# Mutating a minibinder against GreA

The target is transcription elongation factor GreA from Tissierellia bacterium.

Target sequence: MDNKGIILTRSGLEKAERELEFLRLVKKKEIAERIKEARLYGDLSENAEYDEAKNAQAENEFQIEKLENIIKFATILDEDDIPNDTVYIGTRVVVMDEATDENLTFEVVGALEADPFTHKVSNASPLGAGLIGRAVGDVAEIETPAGKVRYRIMEIARKGQ

Starting binder: SKEKNREVLREIFFRKRKPKFKEVMKELRKELKKNPVPLDTAKIVLKNIRIGALPDEQIEKTLKELIERLEKKGEFKKLIELLKKLRESVKQ

The predicted pose of the binder on its target:
């Protein structure tokens, strides 16, 4: 089983479907035109534009397949069922790093909605995944590239509340 | 399949012996304190990596984009060097 049990809100699903449609219809066509134009200029054995276009094609097909799998296997979360007492997609969470007493505030979101600049943390990230299902007062041990970090959950609220 | 298992063990062993992500991150944080204003994006990116807020598959790409942005500005050669080391530490 390759899939990790991805969870999307309805808005996250719509965003994923729009991105998939763009890759299938718009970007695929653009890349096909790049390949066609590169062929018209002849010397394919050393044609960097042709090589770049073929690489873009392969990357686009990979992203299409990735999105298709996400959409096919994701569990769709009803936003009305988002809890306010446990960490889940759609909650805002305050945690404290037990080693530094530093507080972190962020919203847990689906993978396609993550944005470090607006403090939206993916449920697929080490932090998000490690906190899902926990309640205020719980301590989670998160494996990060910098090592293990312990976070105590200080607050949980439903987004917009 | 015995050779594949030995290869996996060598890669795990060499990962443990690589320049540590944690040590490079410490140097990066010191460097960022010296140059505050044009580095807010770098601080945010590095904080999110440190706290585990980025999916593992996005870390290298995000560092690459940050390096490219800083290279356009110039005058951040030490920071760029450290970011490149950090990027290498997460590739394998």
């Amino acid at each position: 089983m390759d899939n990790k049990g991805i969870i999307l809100t309805r808005s996250g699903l719509e965003k994923a479907e729009r991105e998939l449609e763009f890759l299938r219809l718009v970007k695929k066509k653009e890349i096909a035109e790049r390949i066609k134009e590169a062929r018209l200029y002849g010397d394919l054995s050393e044609n960097a534009e042709y090589d770049e276009a073929k690489n873009a094609q392969a990357e686009n097909e990979f992203q299409i397949e990735k999105l298709e799998n996400i959409i096919k296997f994701a569990t769709i979360l009803d936003e009305d069922d988002i809890p306010n007492d446990t960490v889940y997609i759609g909650t805002r969470v305050v945690v404290m790093d037990e080693a530094t007493d530093e507080n972190l505030t962020f919203e847990v979101v689906g993978a396609l909605e993550a944005d470090p600049f607006t403090h939206k943390v993916s449920n697929a990230s080490p932090l998000g995944a490690g906190l899902i299902g926990r309640a205020v007062g719980d301590v989670a041990e998160i494996e990060t590239p910098a090592g293990k970090v312990r976070y105590r959950i200080m607050e949980i609220a439903r987004k917009g509340q | 399949s015995k050779e594949k298992n030995r290869e996996v063990l060598r890669e795990i062993f060499f990962r443990k012996r690589k320049p540590k992500f944690k040590e490079v991150m410490k140097e990066l944080r010191k460097e960022l304190k010296k140059n505050p204003v044009p580095l807010d994006t770098a601080k945010i990116v590095l904080k999110n990596i440190r706290i585990g807020a980025l999916p593992d598959e996005q870390i290298e790409k995000t560092l690459k984009e940050l390096i490219e942005r800083l290279e356009k500005k110039g005058e951040f050669k030490k920071l760029i060097e450290l970011l490149k080391k950090l990027r290498e530490s997460v590739k394998q």

All structures and binding outcomes here are computed predictions, and none has been measured.

1. Within the binder, K22->Q + I44->L + I49->K + A53->E sharply decreases predicted affinity. In the starting design, I44 on helix 2 rests against the target's P116 and F117, and loop residue A53 against its V121, while K22 and I49 graze its A146 and P145. The mutant has no reliable pose. Two new charges beside nonpolar surface could be responsible, but the four mutations cannot be separated. The starting design remains the parent, meaning the best design so far.

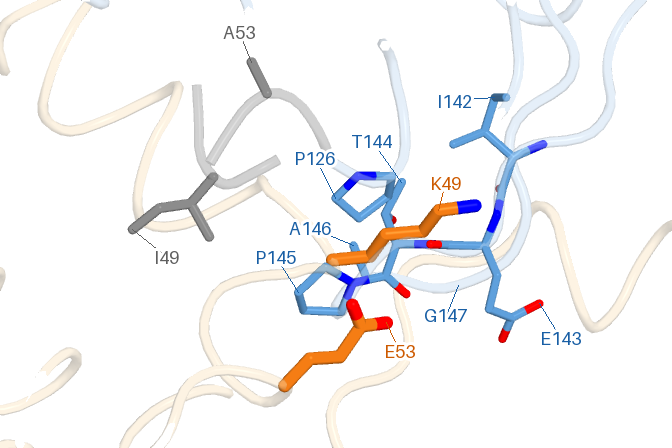
A53->E and I49->K laid onto the parent's pose near target P126 and I142 to G147, with old side chains gray, new ones orange and target residues blue. Throughout, dashed lines are the polar contacts of just the one model drawn; the text counts only contacts that most of the models share.

2. I44->T makes the binder stickier toward the target in the model. The smaller, polar threonine keeps the contact with target F117 and exchanges P116 for T118. One turn along helix 2, binder N48 goes from simply touching P116 to hydrogen bonding with the backbone of P116 and T118, and binder T62 now meets P116. Trimming position 44 probably lets this target loop settle where N48 can reach its backbone. This mutant becomes the parent.

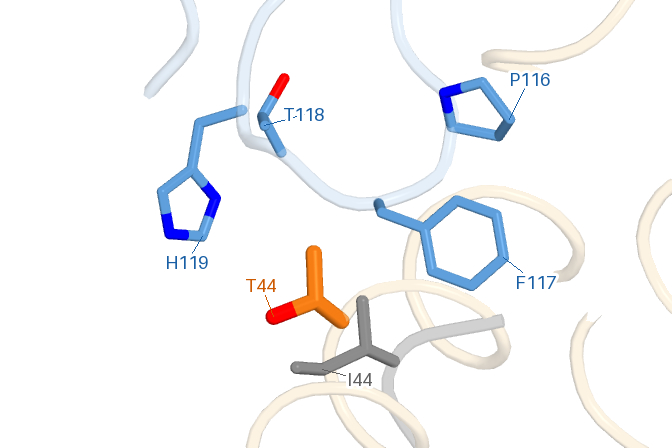
I44->T beside target P116, F117, T118 and H119.

3. Due to R50->D + I51->V + L54->I + E65->S, the predicted interaction is undermined. Binder R50 loses its salt bridge to target E102, and the aspartate instead makes a backbone hydrogen bond to T144. V51 trades the target's L104 and L127 for F106 and Y151, while I54 and S65 keep their respective partners, P116 and F117. The pose shifts: binder K47 takes over E102, P55 reaches A124, and F21 leaves A146. With so much rearranged, I cannot assign the loss to one mutation. The parent stays.

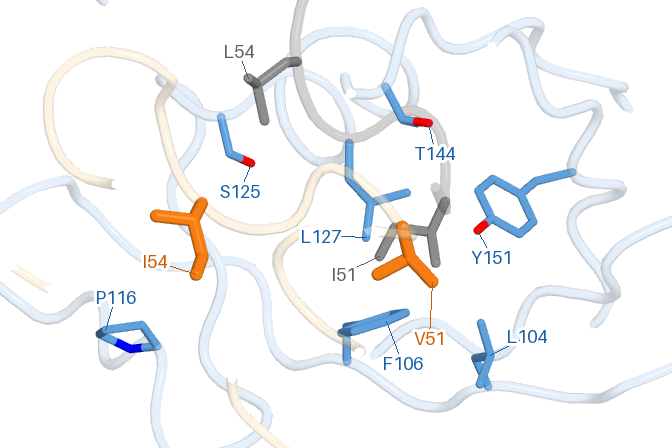
I51->V and L54->I among target L104, F106, P116, L127 and Y151.

4. For I59->L, the prediction is strongly unfavorable. Binder I59, on helix 3, only brushes target P145, yet its isomer leaves no dependable pose. So light a contact does not explain the result. The branching of isoleucine may matter to how the binder's own helices fit together. We keep I59.

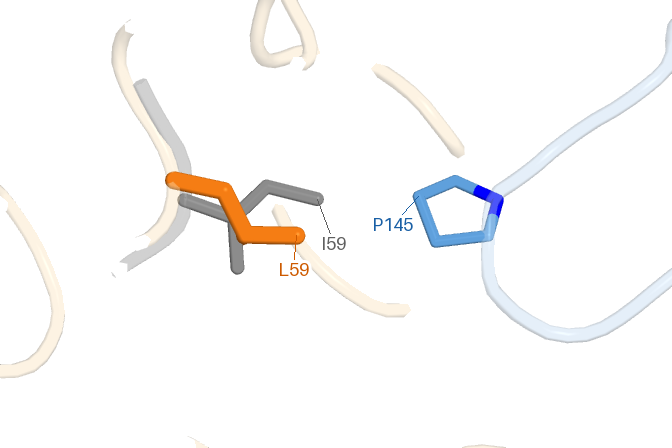
I59->L next to target P145.

5. With F21->L, predicted binding comes out far weaker than for the parent. F21 on helix 1 covers the target's P145 and A146, and with leucine the model cannot place the binder with any assurance. Leucine is still hydrophobic, so I suspect that this small nonpolar turn is sensitive to side-chain shape. The mutation is dropped.

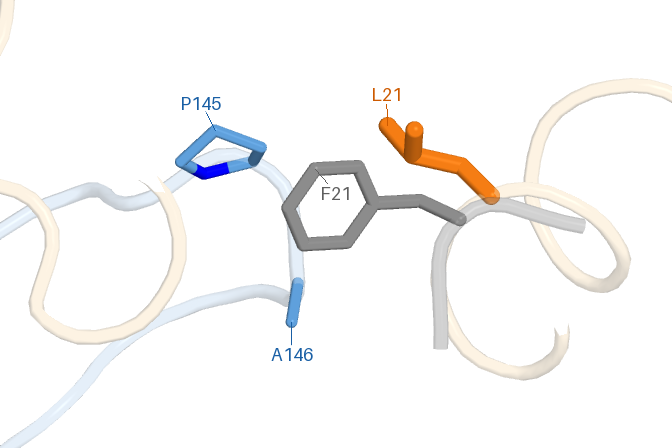
F21->L laid onto the parent's pose at target P145 and A146.

6. At the same position, F21->M lowers the binder's predicted affinity, though less severely. Methionine holds target P145 but misses A146, and the pose moves. Binder K47 gains a salt bridge to E102, I49 settles against P145, and N48 leans on P116. However, T44 and the N48 hydrogen bond both let go of T118, and I51 leaves L127. The flexible chain seems to seat helix 1 differently, at a cost to helix 2. The parent is unchanged.

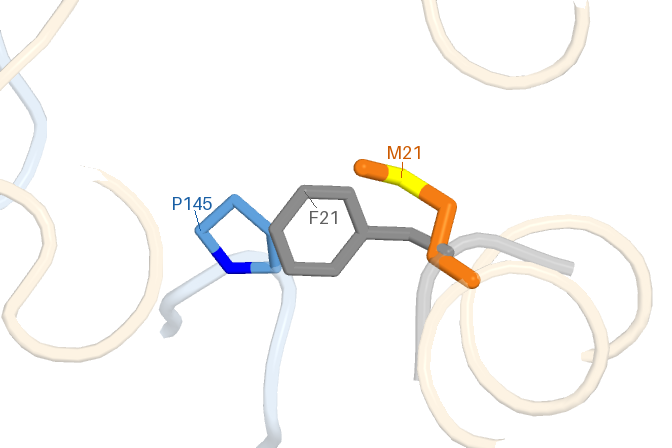
F21->M near target P145, with the earlier binder laid onto the mutant's pose.

7. L66->F renders the binder much less sticky in the prediction. L66 on helix 3 lies just within reach of target F117. A second ring might stack there, but the mutant yields no credible pose. Since binder residues 41, 44 and 65 already surround F117, there may be no room for the extra bulk. L66 stays.

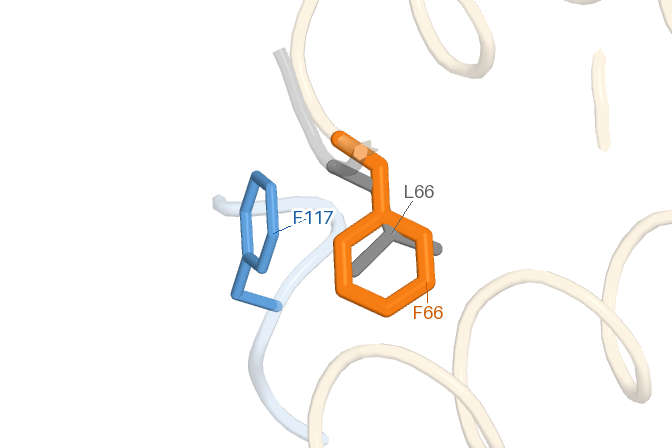
L66->F laid onto the parent's pose beside target F117.

8. Through D56->F, the modelled interaction is reinforced. The aspartate, at the start of helix 3, has no lasting contact with the target. Phenylalanine lies against the target's P126, E143, T144 and P145. Proline rings make good partners for an aromatic face, and the mutation also removes a negative charge near E143, so either effect could contribute. F56 is carried forward.

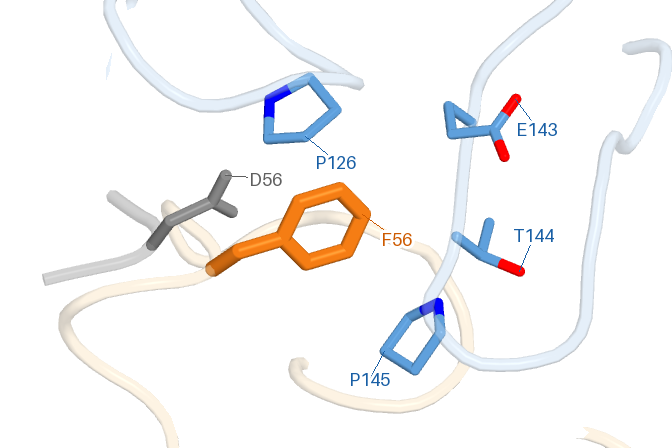
D56->F with target P126, E143, T144 and P145, the earlier binder laid onto the mutant's pose.

9. The combination F14->Y + K18->N + I51->M + P55->D is predicted to be very unfavorable. Y14 engages the target's E143, T144 and P145, where F14 only skims the surface, and binder R50 gains a backbone hydrogen bond to T144. Against that, N18 loses A146 and D55 loses S125. M51 touches L104 and Y151 but gives up L127 and the backbone hydrogen bond to Y151. Binder F21 also leaves A146, and F56 leaves E143. These scattered losses apparently outweigh the gains, and the parent stands.

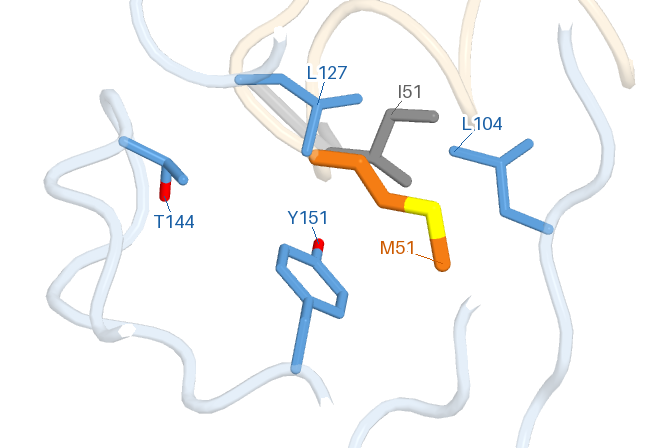
I51->M among target L104, L127, T144 and Y151.

10. With I49->L + G52->M + P55->L + L66->N, computed binding falls far below the parent's, and no trustworthy pose remains. In the parent, the backbone of G52 hydrogen bonds to that of target L127, P55 lies against S125, L66 against F117, and I49 grazes P145. Replacing both glycine and proline could reshape the binder's loop, while asparagine offers F117 a poorer nonpolar partner. Neither explanation is tested separately, and nothing is kept.

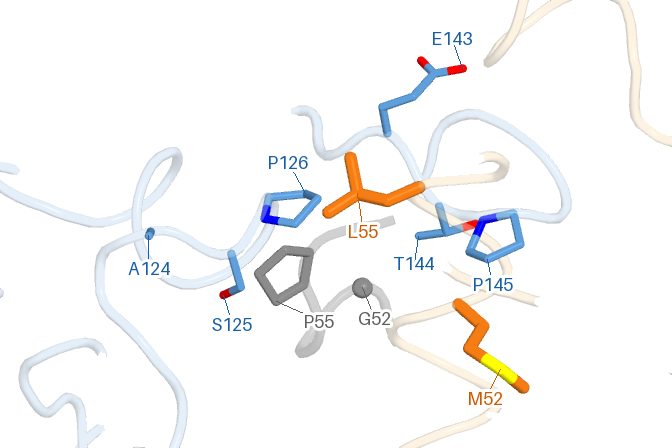
P55->L and G52->M laid onto the parent's pose near target A124 to P126 and E143 to P145.

11. Introducing K47->N + A53->V + F56->V + R69->V greatly decreases predicted affinity and leaves the binder without a settled position. In the parent, K47 lightly touches target L104 and H119, A53 meets V121, and R69 lies along F117. Valine at 56 is probably too short to span P126 and P145 as the ring does. That is my first suspect, although the other mutations may share the blame. The parent is retained.

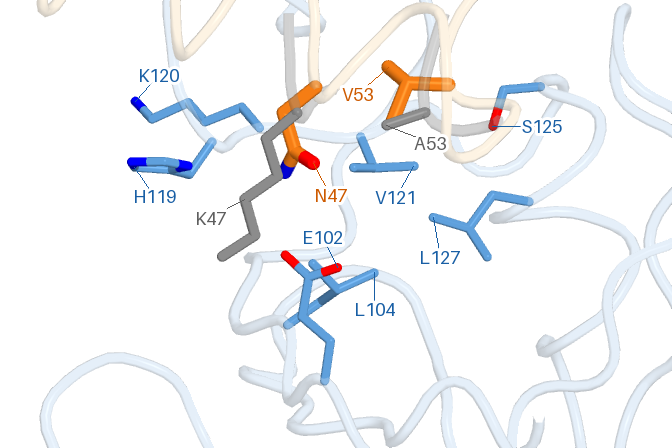
A53->V and K47->N near target L104, H119, V121 and L127.

12. K22->W + N48->K + G52->R + E65->K leaves the modelled binder far less sticky, with no convincing pose. In the parent, K22 touches target A146 and E65 touches F117, while N48 and G52 both hydrogen bond to the target's backbone. Lysine cannot reproduce the geometry of the asparagine amide, and arginine may not fit the glycine's place by L127. Disturbing both anchors is a plausible cause, though unproven. All four mutations are discarded.

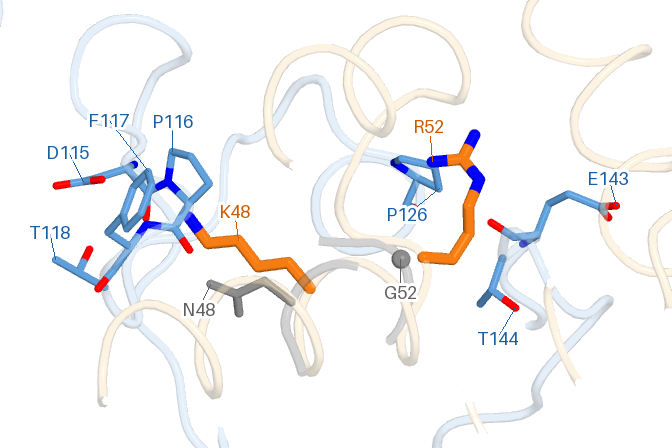
N48->K and G52->R laid onto the parent's pose near target D115 to T118, P126, E143 and T144.

13. Owing to K18->Q + F21->I + I51->A + L54->I, the predicted interaction is strengthened. Q18 extends from target A146 to G147. I21 keeps both P145 and A146, so a ring is not essential here, at least in this company. A51 gives up L104, L127 and the backbone hydrogen bond, and simply touches Y151. Its neighbors fill in: binder K47 settles against L104, A53 moves from V121 to L127, and P55 reaches A124. I54 stays with P116. The smaller residue at 51 may let the loop reseat, but the credit belongs to the set, which becomes the parent.

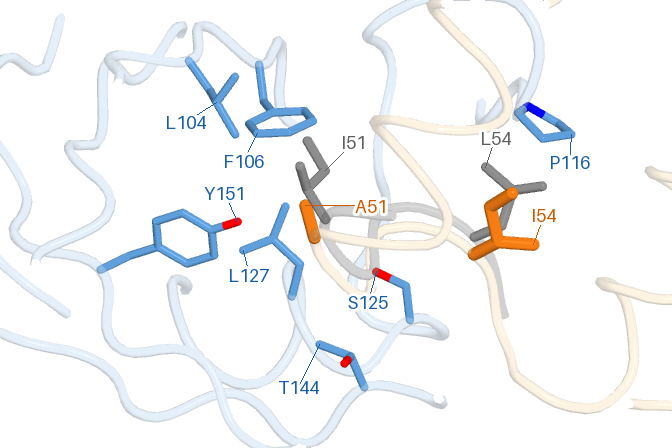
I51->A and L54->I among target L104, F106, P116, L127 and Y151.

14. For V45->A + I49->K + A51->L + F56->Y, the computed effect is heavily unfavorable, and the pose becomes indeterminate. In the parent, V45 contacts target F117, I49 skirts T144 and P145, A51 meets Y151, and F56 covers P126, T144 and P145. The mutant removes nonpolar surface at 45, adds charge at 49, restores bulk at 51 and adds a hydroxyl at 56. I49->K also appears in mutant 1, which is suspicious but does not isolate it. We stay with the parent.

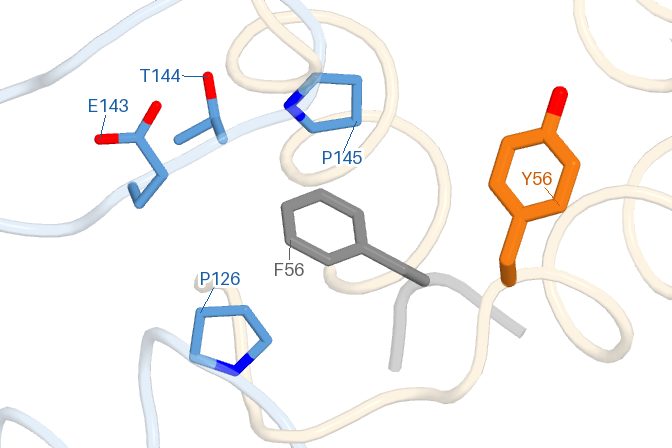
F56->Y laid onto the parent's pose at target P126, E143, T144 and P145.

15. With T41->D + K47->Q + R50->K + L70->V, binding is predicted to be stronger than for the parent. D41 still touches target F117, and Q47 still touches L104. K50 loses the arginine's salt bridge to E102 and only brushes E102, T144 and V149. Position 70 has no persistent target contact either way. The contacts do not explain the gain, but they suggest that the salt bridge is dispensable. All four mutations are kept.

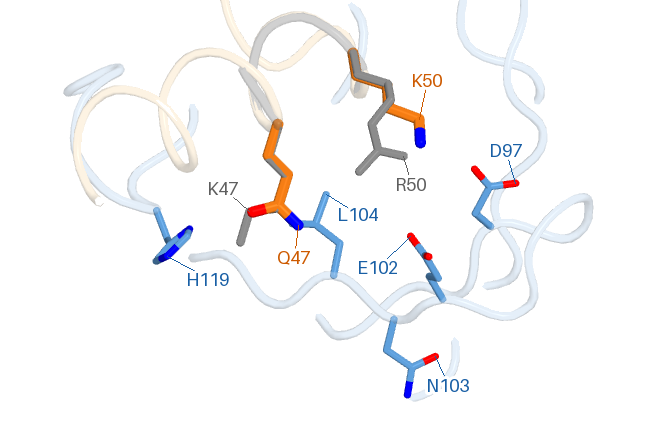
R50->K and K47->Q near target E102, N103, L104 and H119.

Mutant 15 is the best design overall, predicted to bind far better than the starting design and with a confidently modelled interface.

Final binder: SKEKNREVLREIFFRKRQPKIKEVMKELRKELKKNPVPLDDAKTVLQNIKAGAIPFEQIEKTLKELIERVEKKGEFKKLIELLKKLRESVKQ

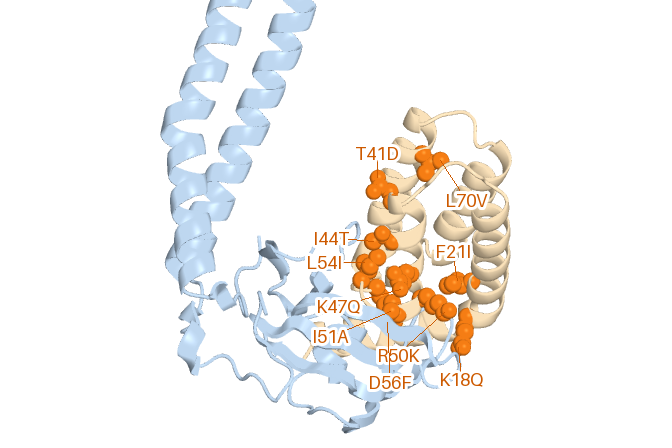
The final complex, with the target pale blue, the binder pale orange and side chains that differ from the start as orange spheres.

The predictions favor a binder that grips two largely nonpolar target loops and hydrogen bonds to exposed backbone. At the target's P145 turn, they favor an aromatic ring at binder position 56 that also reaches P126, isoleucine at 59, and a hydrophobic residue at 21 that covers both P145 and A146, as phenylalanine and isoleucine do. Binder F14, Q18, K22 and I49 complete this patch.

Around the target's P116 to T118, the model prefers the small T44, with N48 bonding to the backbone. Binder I54 and T62 meet P116, while D41, V45, T62, E65, L66 and R69 help enclose F117. Between these patches, the best design keeps G52 bonded to the backbone of target L127, flanked by A51 against Y151, A53 against V121 and L127, and P55 against S125. Only T44 and F56 are shown to help on their own, and a salt bridge to target E102 appears optional.

The predictions argue most directly against leucine or methionine at 21, leucine at 59 and phenylalanine at 66. They also discourage lysine at 48 or 49, large residues at 52, and replacing F56, though those warnings rest on combined mutations.